Editing an antibody Fv against 4-oxalocrotonate tautomerase

The target is bacterial 4-oxalocrotonate tautomerase: MPHVVVKMFPGRTQEQKEELSEKITQAVMESIGAEERTISIAVEEIPREDWDRLVYQPEIMGKAETLLKKPGY

The starting Fv, with VH and VL each numbered sequentially: VH: EVQLVESGGGLVQPKGSLKLSCAASGFTFSSYYMNWVRQAPGKGLEWVARIATKSRSYATYYADSVKDRFTISRDDSQSMLYLQMNNLKTEDTAMYYCVRRTQRTSGGIPVYYFDYWGQGTLVTVSA VL: DIQMTQSTSSLSASLGDRVTISCRASQDIYGNLNWYQQKPDGTVKVLIYYASILASGVPSRFSGSGSGTDYSLTISNLEQEDIATYFCQQIKGTAYTFGGGTKLEIK

The two are predicted to dock like this:
Amino acid sequence: MPHVVVKMFPGRTQEQKEELSEKITQAVMESIGAEERTISIAVEEIPREDWDRLVYQPEIMGKAETLLKKPGY
Amino acid sequence: EVQLVESGGGLVQPKGSLKLSCAASGFTFSSYYMNWVRQAPGKGLEWVARIATKSRSYATYYADSVKDRFTISRDDSQSMLYLQMNNLKTEDTAMYYCVRRTQRTSGGIPVYYFDYWGQGTLVTVSA
Amino acid sequence: DIQMTQSTSSLSASLGDRVTISCRASQDIYGNLNWYQQKPDGTVKVLIYYASILASGVPSRFSGSGSGTDYSLTISNLEQEDIATYFCQQIKGTAYTFGGGTKLEIK
């Protein structure tokens, strides 16, 4: 039952987010063998001024031991 | 040279049907999202429908004004775009343009616009 | 669907003038806006994409600006060939809606 949440700044088009969802779904199926029907993808748009407080500190820095890929910032 | 040539327009009665075609040449048709745009006489441009490429499973999108009445389709082997129009209304009277969508990259962000337009085919819906 | 409003449907200007055409979206479109020129013969070409990027082959007297819900096309040093109707278009949503157009005429 993989559930993927992508957090990003606002501004991408609806089509771009839909295409992203399809590519992530395929990557999950191919890499860990999940069935498509068990996969859910959510996109959360976080304003730039809120990124540090809502994402960077609690989820990137605050969960560093489980972070599989670090940002270059 | 990129060319888009529409055909199949004509006079049709309300509730009738008509199928438009667009023959594409001068580019790799299968690599581009394709659109229909219409313009009623003396009015502005109205986007009608879009169809994606094979890699997006030919996903389709419609304006609310035509949803459930019009069907966009493509034949990549023949480089043809189609618009099946059913249950036509007088409000559907317009010049119909076949339009290519292109993609550019700006600061790593994909951006889209309509770069080639056909000359149009006229559809008149009149009792 | 996102509604696009060009409040000026027609405007007249003199050669050499600077004109500004406005476009408003019903919601924030984050710069996902294009400008098109339709000549009197019906031919259409893109002028500006992504709010402010000049398309290839378009004279530098054309420029685009704006953000959020409010966008503008500016034509500096107006020339006879600029007689046309100008349309904005948003691509933020799945429906690529156009504004109603602004017809530019030379006095």

All structures and outcomes described here are computed predictions, and none has been checked by experiment.

1. The first mutant combines VH Arg50→Leu (CDR-H2), VH Pro110→Lys (CDR-H3) and VL Tyr96→Trp (CDR-L3). VH Arg50 forms a salt bridge with target Glu15, which VL Tyr96 hydrogen-bonds to and packs against. VH Pro110 rests on target Gln16 and bonds to it through its backbone. The combination is expected to reduce affinity, so the starting design remains the current lead. No reliable pose emerges, but removing partners of the acidic side chain is a plausible cause.

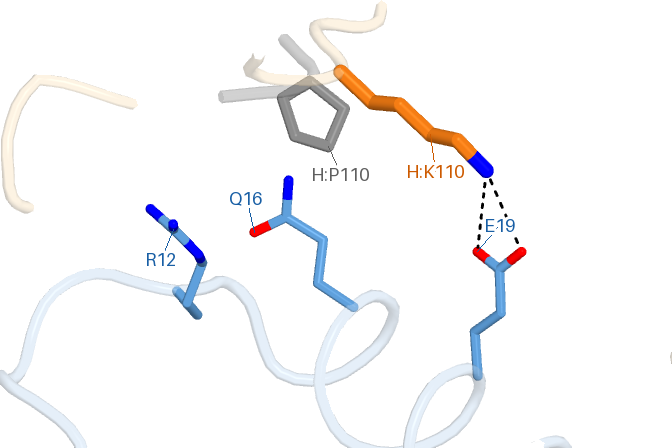
VH Pro110→Lys near target Arg12, Gln16 and Glu19, with the old side chain gray, the new one orange and target residues blue. These views use one predicted model apiece and draw its polar contacts as dashes; some don't hold up in repeat predictions, and the text doesn't count them.

2. VH Arg50→Leu now accompanies VH Arg56→Met (CDR-H2) and VL Ile91→Val (CDR-L3). VH Arg50 pairs with target Glu15, while VH Arg56 lies against target Glu19 and Glu22, forming a salt bridge with the latter. VL Ile91 only grazes target Thr13. These edits are predicted to diminish binding sharply and are dropped. The pose is again uncertain, though losing positive charge opposite an acidic helix probably costs electrostatic attraction.

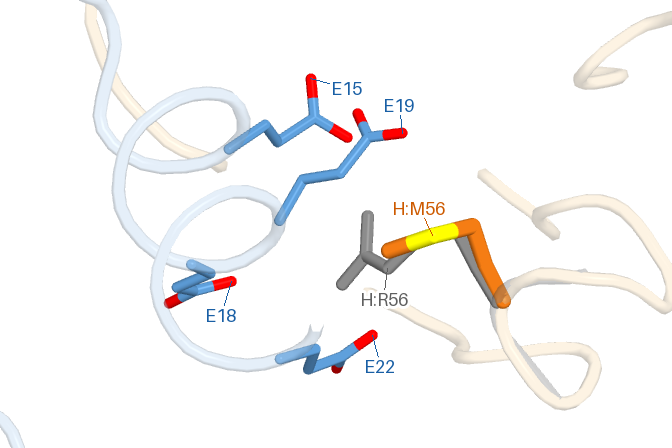
VH Arg56→Met, overlaid on the earlier design's pose, with target Glu15, Glu18, Glu19 and Glu22.

3. VL Tyr96→Arg alone replaces the ring that packs against and hydrogen-bonds to target Glu15. It is expected to hurt, and the current lead stands. With no dependable pose, the reason is unclear. Arginine could in principle pair with glutamate, but VH Arg50 and Arg101 already do so, and another positive charge may crowd them.

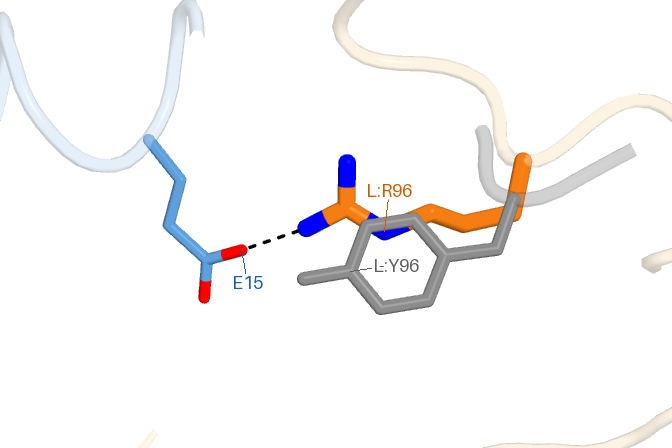
VL Tyr96→Arg beside target Glu15.

4. VH Tyr112→Gly (CDR-H3) removes a ring that brushes target Thr13 and Gln16, and VL Tyr96→Leu replaces a partner of target Glu15. Predicted affinity is essentially unchanged, and the current lead is kept. Neither new residue holds a steady contact, and the VH Pro110 bond to target Gln16 and VL Thr94 packing on target Gln14 disappear. In possible compensation, VH Tyr33 packs against target Glu15 and VH Arg104 pairs with target Glu19.

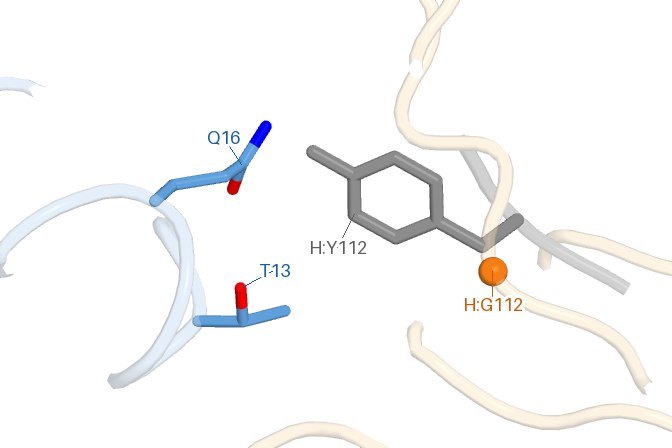
VH Tyr112→Gly with target Thr13 and Gln16.

5. VL Lys92→Tyr changes a CDR-L3 residue that packs against target Gly11 and Arg12, shares a backbone hydrogen bond with target Gln14, and sits near the like charge of target Lys17. The edit is expected to enhance affinity, and this mutant becomes the current lead. Tyrosine keeps the backbone bond and extends the packing to target Thr13, while VH Ile109 settles against target Arg12. The ring probably covers this loop better while also relieving charge repulsion.

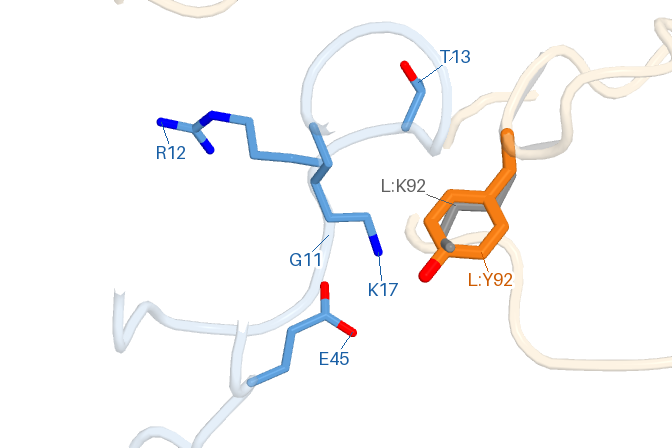
VL Lys92→Tyr among target Gly11, Arg12, Thr13, Lys17 and Glu45.

6. Next come VH Pro110→Ile, VL Ile91→Val and VL Thr94→Ile (CDR-L3). The old residues, respectively, make a backbone bond to target Gln16, skim target Thr13 and pack against target Gln14. Together the edits are predicted to boost binding, and all are carried forward. VH Ile110 and VL Val91 behave like their predecessors, while VL Ile94 also reaches target Glu15. VH Tyr112 gains a hydrogen bond to target Gln16, although VH Arg56 loses a salt bridge with target Glu18. Broader hydrophobic packing may explain the gain, but no edit can be credited alone.

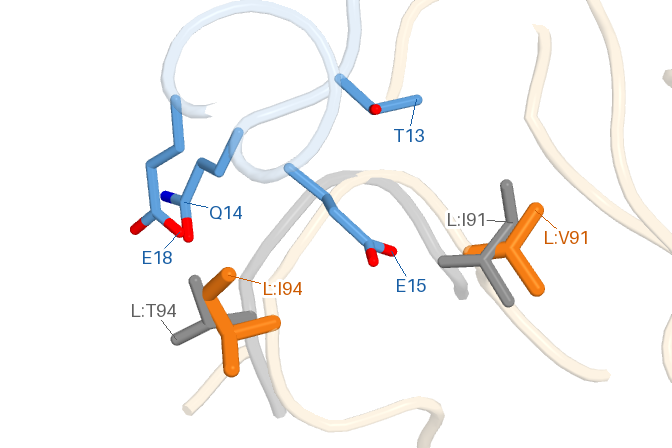
VL Thr94→Ile and VL Ile91→Val with target Thr13, Gln14, Glu15 and Glu18.

7. VL Tyr92→Lys and VL Ile94→Thr restore the starting residues where the current lead packs along the target from Gly11 to Glu15. This pair is expected to hurt substantially and is discarded. Packing shrinks to target Arg12 and Gln14, and the like charge returns beside target Lys17. VL Tyr96 gains packing on target Glu15, but VH Tyr33 and Arg56 lose their bonds to it. The CDR-L3 packing may therefore help seat the VH loops too.

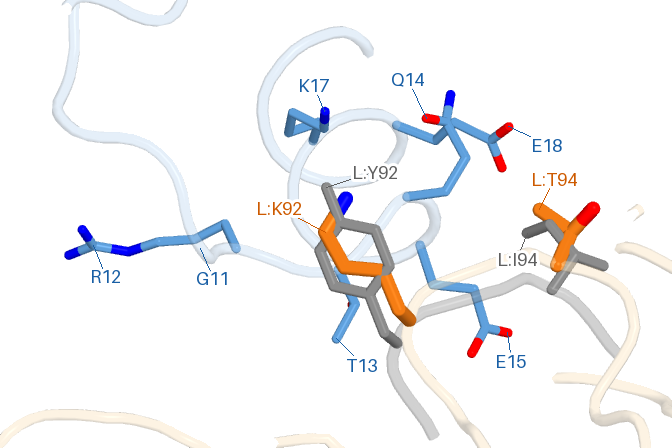
VL Tyr92→Lys and VL Ile94→Thr along target Gly11 to Glu15, with Lys17 and Glu18.

8. This mutant carries VH Arg50→Gly along with VH Arg101→Lys and VH Gly108→Asp in CDR-H3. Both arginines form salt bridges with target Glu15, and the glycine lies at the edge of target Arg12. The set is expected to reduce affinity greatly, so it is not kept. VH Lys101 preserves its bridge and VH Asp108 remains marginal, but VH Gly50 makes no lasting contact. VH Tyr33, Arg56 and Tyr61 also let go of target Glu15, suggesting that the pocket around it comes apart.

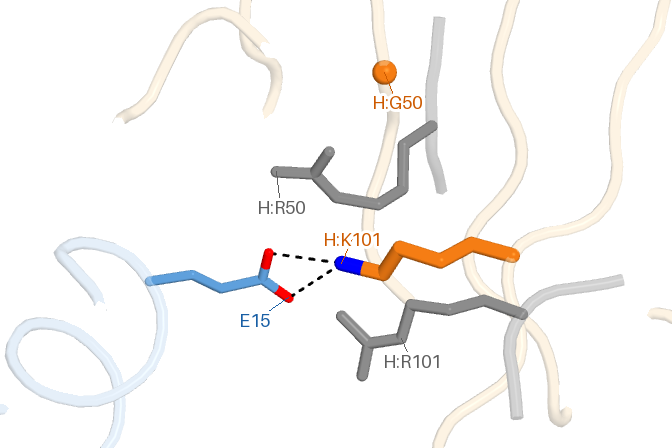
VH Arg101→Lys and VH Arg50→Gly around target Glu15.

9. VH Arg101→Gln, on its own, puts a neutral polar residue in place of a salt-bridge partner of target Glu15. Binding is predicted to diminish markedly, and the arginine stays. Glutamine finds no stable contact. VH Tyr33 and VL Ile94 lose touch with target Glu15, and VH Tyr112 loses its bond to target Gln16. This single edit suggests that the charge pair also organizes neighbouring contacts.

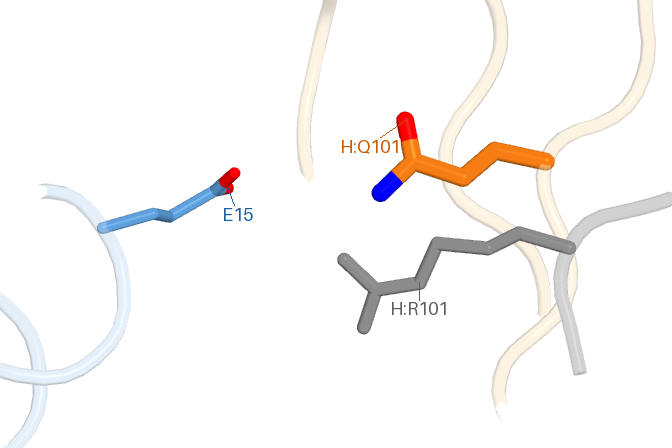
VH Arg101→Gln beside target Glu15.

10. VH Gly108→Asp is paired with VL Asn32→His (CDR-L1). In the current lead, the glycine hardly reaches target Arg12, and the asparagine only brushes target Gly11 and Thr13. The pair is expected to help, making this mutant the current lead. VH Asp108 bonds to target Arg12 through its backbone. VL His32 hydrogen-bonds to the backbone of target Gly11 and packs against target Thr13, as VH Tyr112 now does. A closer fit around the loop is the likely benefit, though each edit's share is unknown.

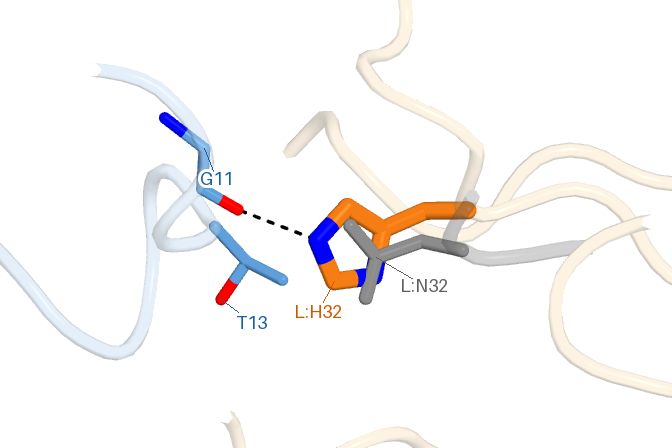
VL Asn32→His with target Gly11 and Thr13.

11. VH Gln103→Lys, VH Arg104→Leu and VH Tyr112→Asp all fall in CDR-H3. The first two positions have no steady target contact, whereas the tyrosine packs against target Thr13 and Gln16 and hydrogen-bonds to the latter. The mutant is expected to reduce affinity and is set aside. VH Lys103 just reaches target Glu19, VH Leu104 stays clear, and VH Asp112 trades the ring's contacts for a negative charge near target Glu15. That repulsion may contribute, as may the lost hydrogen bonds from VH Tyr33 and Asp108.

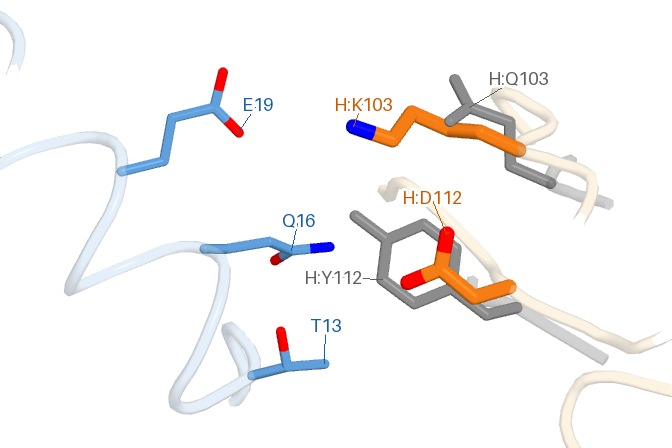
VH Tyr112→Asp and VH Gln103→Lys with target Thr13, Gln16 and Glu19.

12. VL His32→Asn and VL Tyr92→Ile replace rings that pack against target Thr13. The histidine also bonds to target Gly11, while the tyrosine covers target Arg12 and hydrogen-bonds to target Lys17. These edits are expected to hurt, leaving the current lead in place. The bonds to the target backbone at Gly11 and Gln14 survive, but the packing, the Lys17 bond and VH Tyr33's bond to target Glu15 vanish. Hydrophobicity alone seems a poor substitute for the rings' shape and reach.

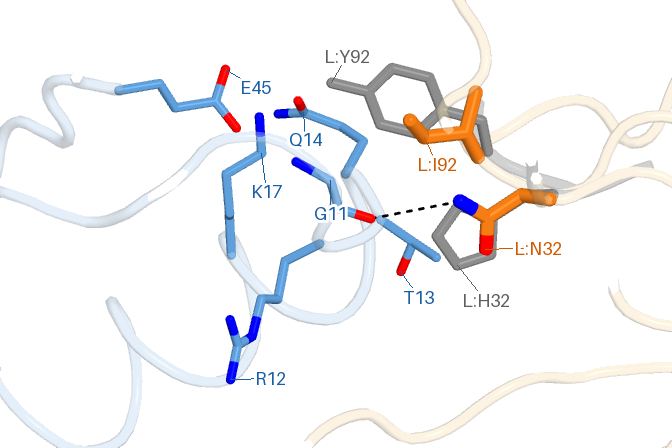
VL Tyr92→Ile and VL His32→Asn with target Gly11 to Gln14, Lys17 and Glu45.

13. VL Tyr92→Arg tests that position alone, where the ring lies on target Arg12 and Thr13 and bonds to target Lys17. The edit is predicted to diminish binding, so tyrosine is retained. Arginine gains a salt bridge with target Glu45 and a bond to the backbone of target Arg12. However, it gives up the Thr13 packing and brings positive charge near target Lys17, while VH Tyr33 releases its bond to target Glu15. Those costs apparently outweigh the new contacts.

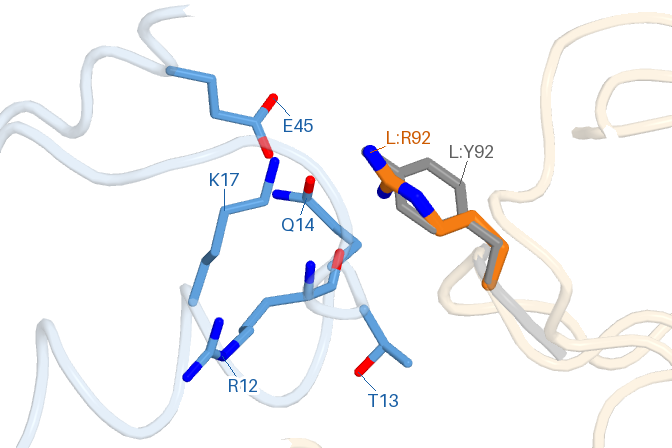
VL Tyr92→Arg among target Arg12, Thr13, Gln14, Lys17 and Glu45.

14. VL His32→Tyr, VL Tyr92→Ser and VL Ile94→Tyr alter residues that together cover the target from Gly11 to Glu15. A large drop in affinity is expected, and none is adopted. VL Tyr32 reproduces the histidine's contacts, but VL Ser92 keeps only the backbone bond to target Gln14, and VL Tyr94 packs on target Glu18 instead of Glu15. VH Arg56 gains a bridge to target Glu18, while VH Tyr33 and Tyr112 lose contacts. Thinner coverage of the loop and of target Glu15 is the probable cause.

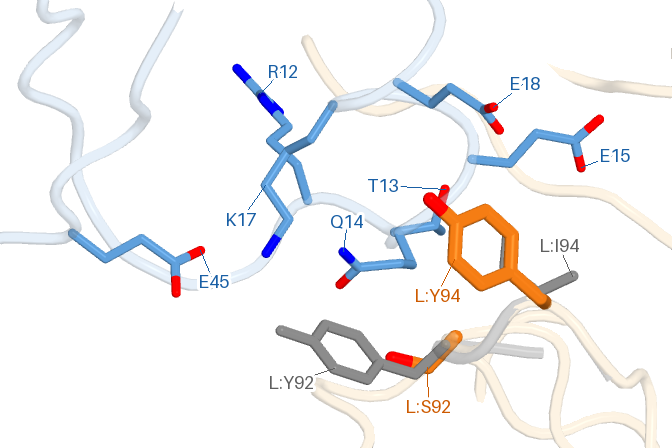
VL Tyr92→Ser and VL Ile94→Tyr with target Arg12 to Glu15, Lys17, Glu18 and Glu45.

15. VH Arg50→Lys joins VL Gly93→Gln and VL Ile94→His in CDR-L3. The arginine pairs with target Glu15, the glycine grazes target Gln14, and the isoleucine packs against both. The combination is expected to hurt considerably, and the current lead holds. VH Lys50 keeps the bridge, VL Gln93 stays peripheral, and VL His94 adds bonds to target Gln14 and Glu18. VH Asp108 even gains a bridge to target Arg12. VH Tyr61 loses its packing on target Glu15, and VH Ile110 and Tyr112 their bonds to target Gln16, but the contacts do not readily explain so large a decline.

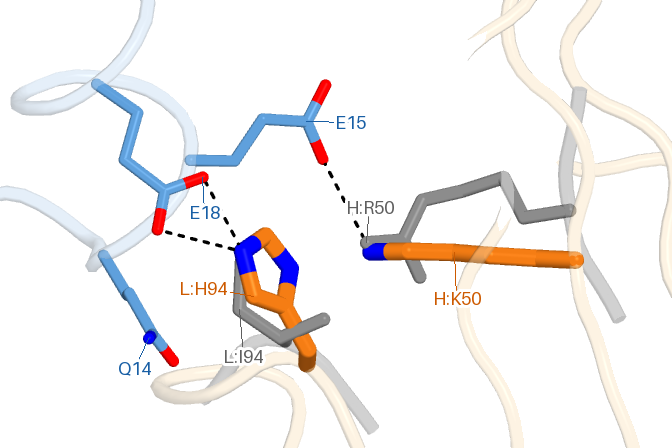
VL Ile94→His and VH Arg50→Lys with target Gln14, Glu15 and Glu18.

The best design overall is mutant 10, which carries VH Gly108→Asp and Pro110→Ile with VL Asn32→His, Ile91→Val, Lys92→Tyr and Thr94→Ile. Its interface is modelled with confidence, and it is predicted to bind far better than the start.

Its sequence is: VH: EVQLVESGGGLVQPKGSLKLSCAASGFTFSSYYMNWVRQAPGKGLEWVARIATKSRSYATYYADSVKDRFTISRDDSQSMLYLQMNNLKTEDTAMYYCVRRTQRTSGDIIVYYFDYWGQGTLVTVSA VL: DIQMTQSTSSLSASLGDRVTISCRASQDIYGHLNWYQQKPDGTVKVLIYYASILASGVPSRFSGSGSGTDYSLTISNLEQEDIATYFCQQVYGIAYTFGGGTKLEIK

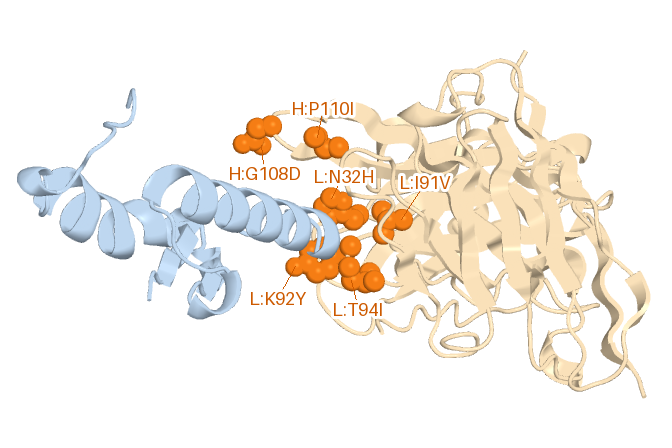
The final complex, with the target pale blue, the binder pale orange and side chains that differ from the start as orange spheres.

The predictions favor a binder that surrounds target Glu15 with positive charge and packing. VH Arg50, Arg56 and Arg101 supply salt bridges, supported by VH Tyr33, framework VH Tyr61 and VL Ile94. VH Arg56 also reaches target Glu19 and Glu22. The evidence is clearest for VH Arg101, and lysine at VH 50 or 101 appears only in mutants that fare much worse.

Along the target loop from Pro10 to Thr13, the models prefer rings: VL Tyr30, VL His32, VH Tyr112 and especially VL Tyr92. VH Ile109 adds hydrophobic packing on target Arg12, and backbone bonds from VH Asp108, VL Tyr92 and VH Ile110 hold target Arg12, Gln14 and Gln16, respectively.

The predictions argue against neutralizing the arginines around target Glu15, placing arginine at VL 96, or putting positive charge at VL 92 beside target Lys17. More tentatively, they disfavor an acidic residue at VH 112 and a non-aromatic one at VL 92. A new salt bridge is not expected to help when it comes at the expense of this central fit.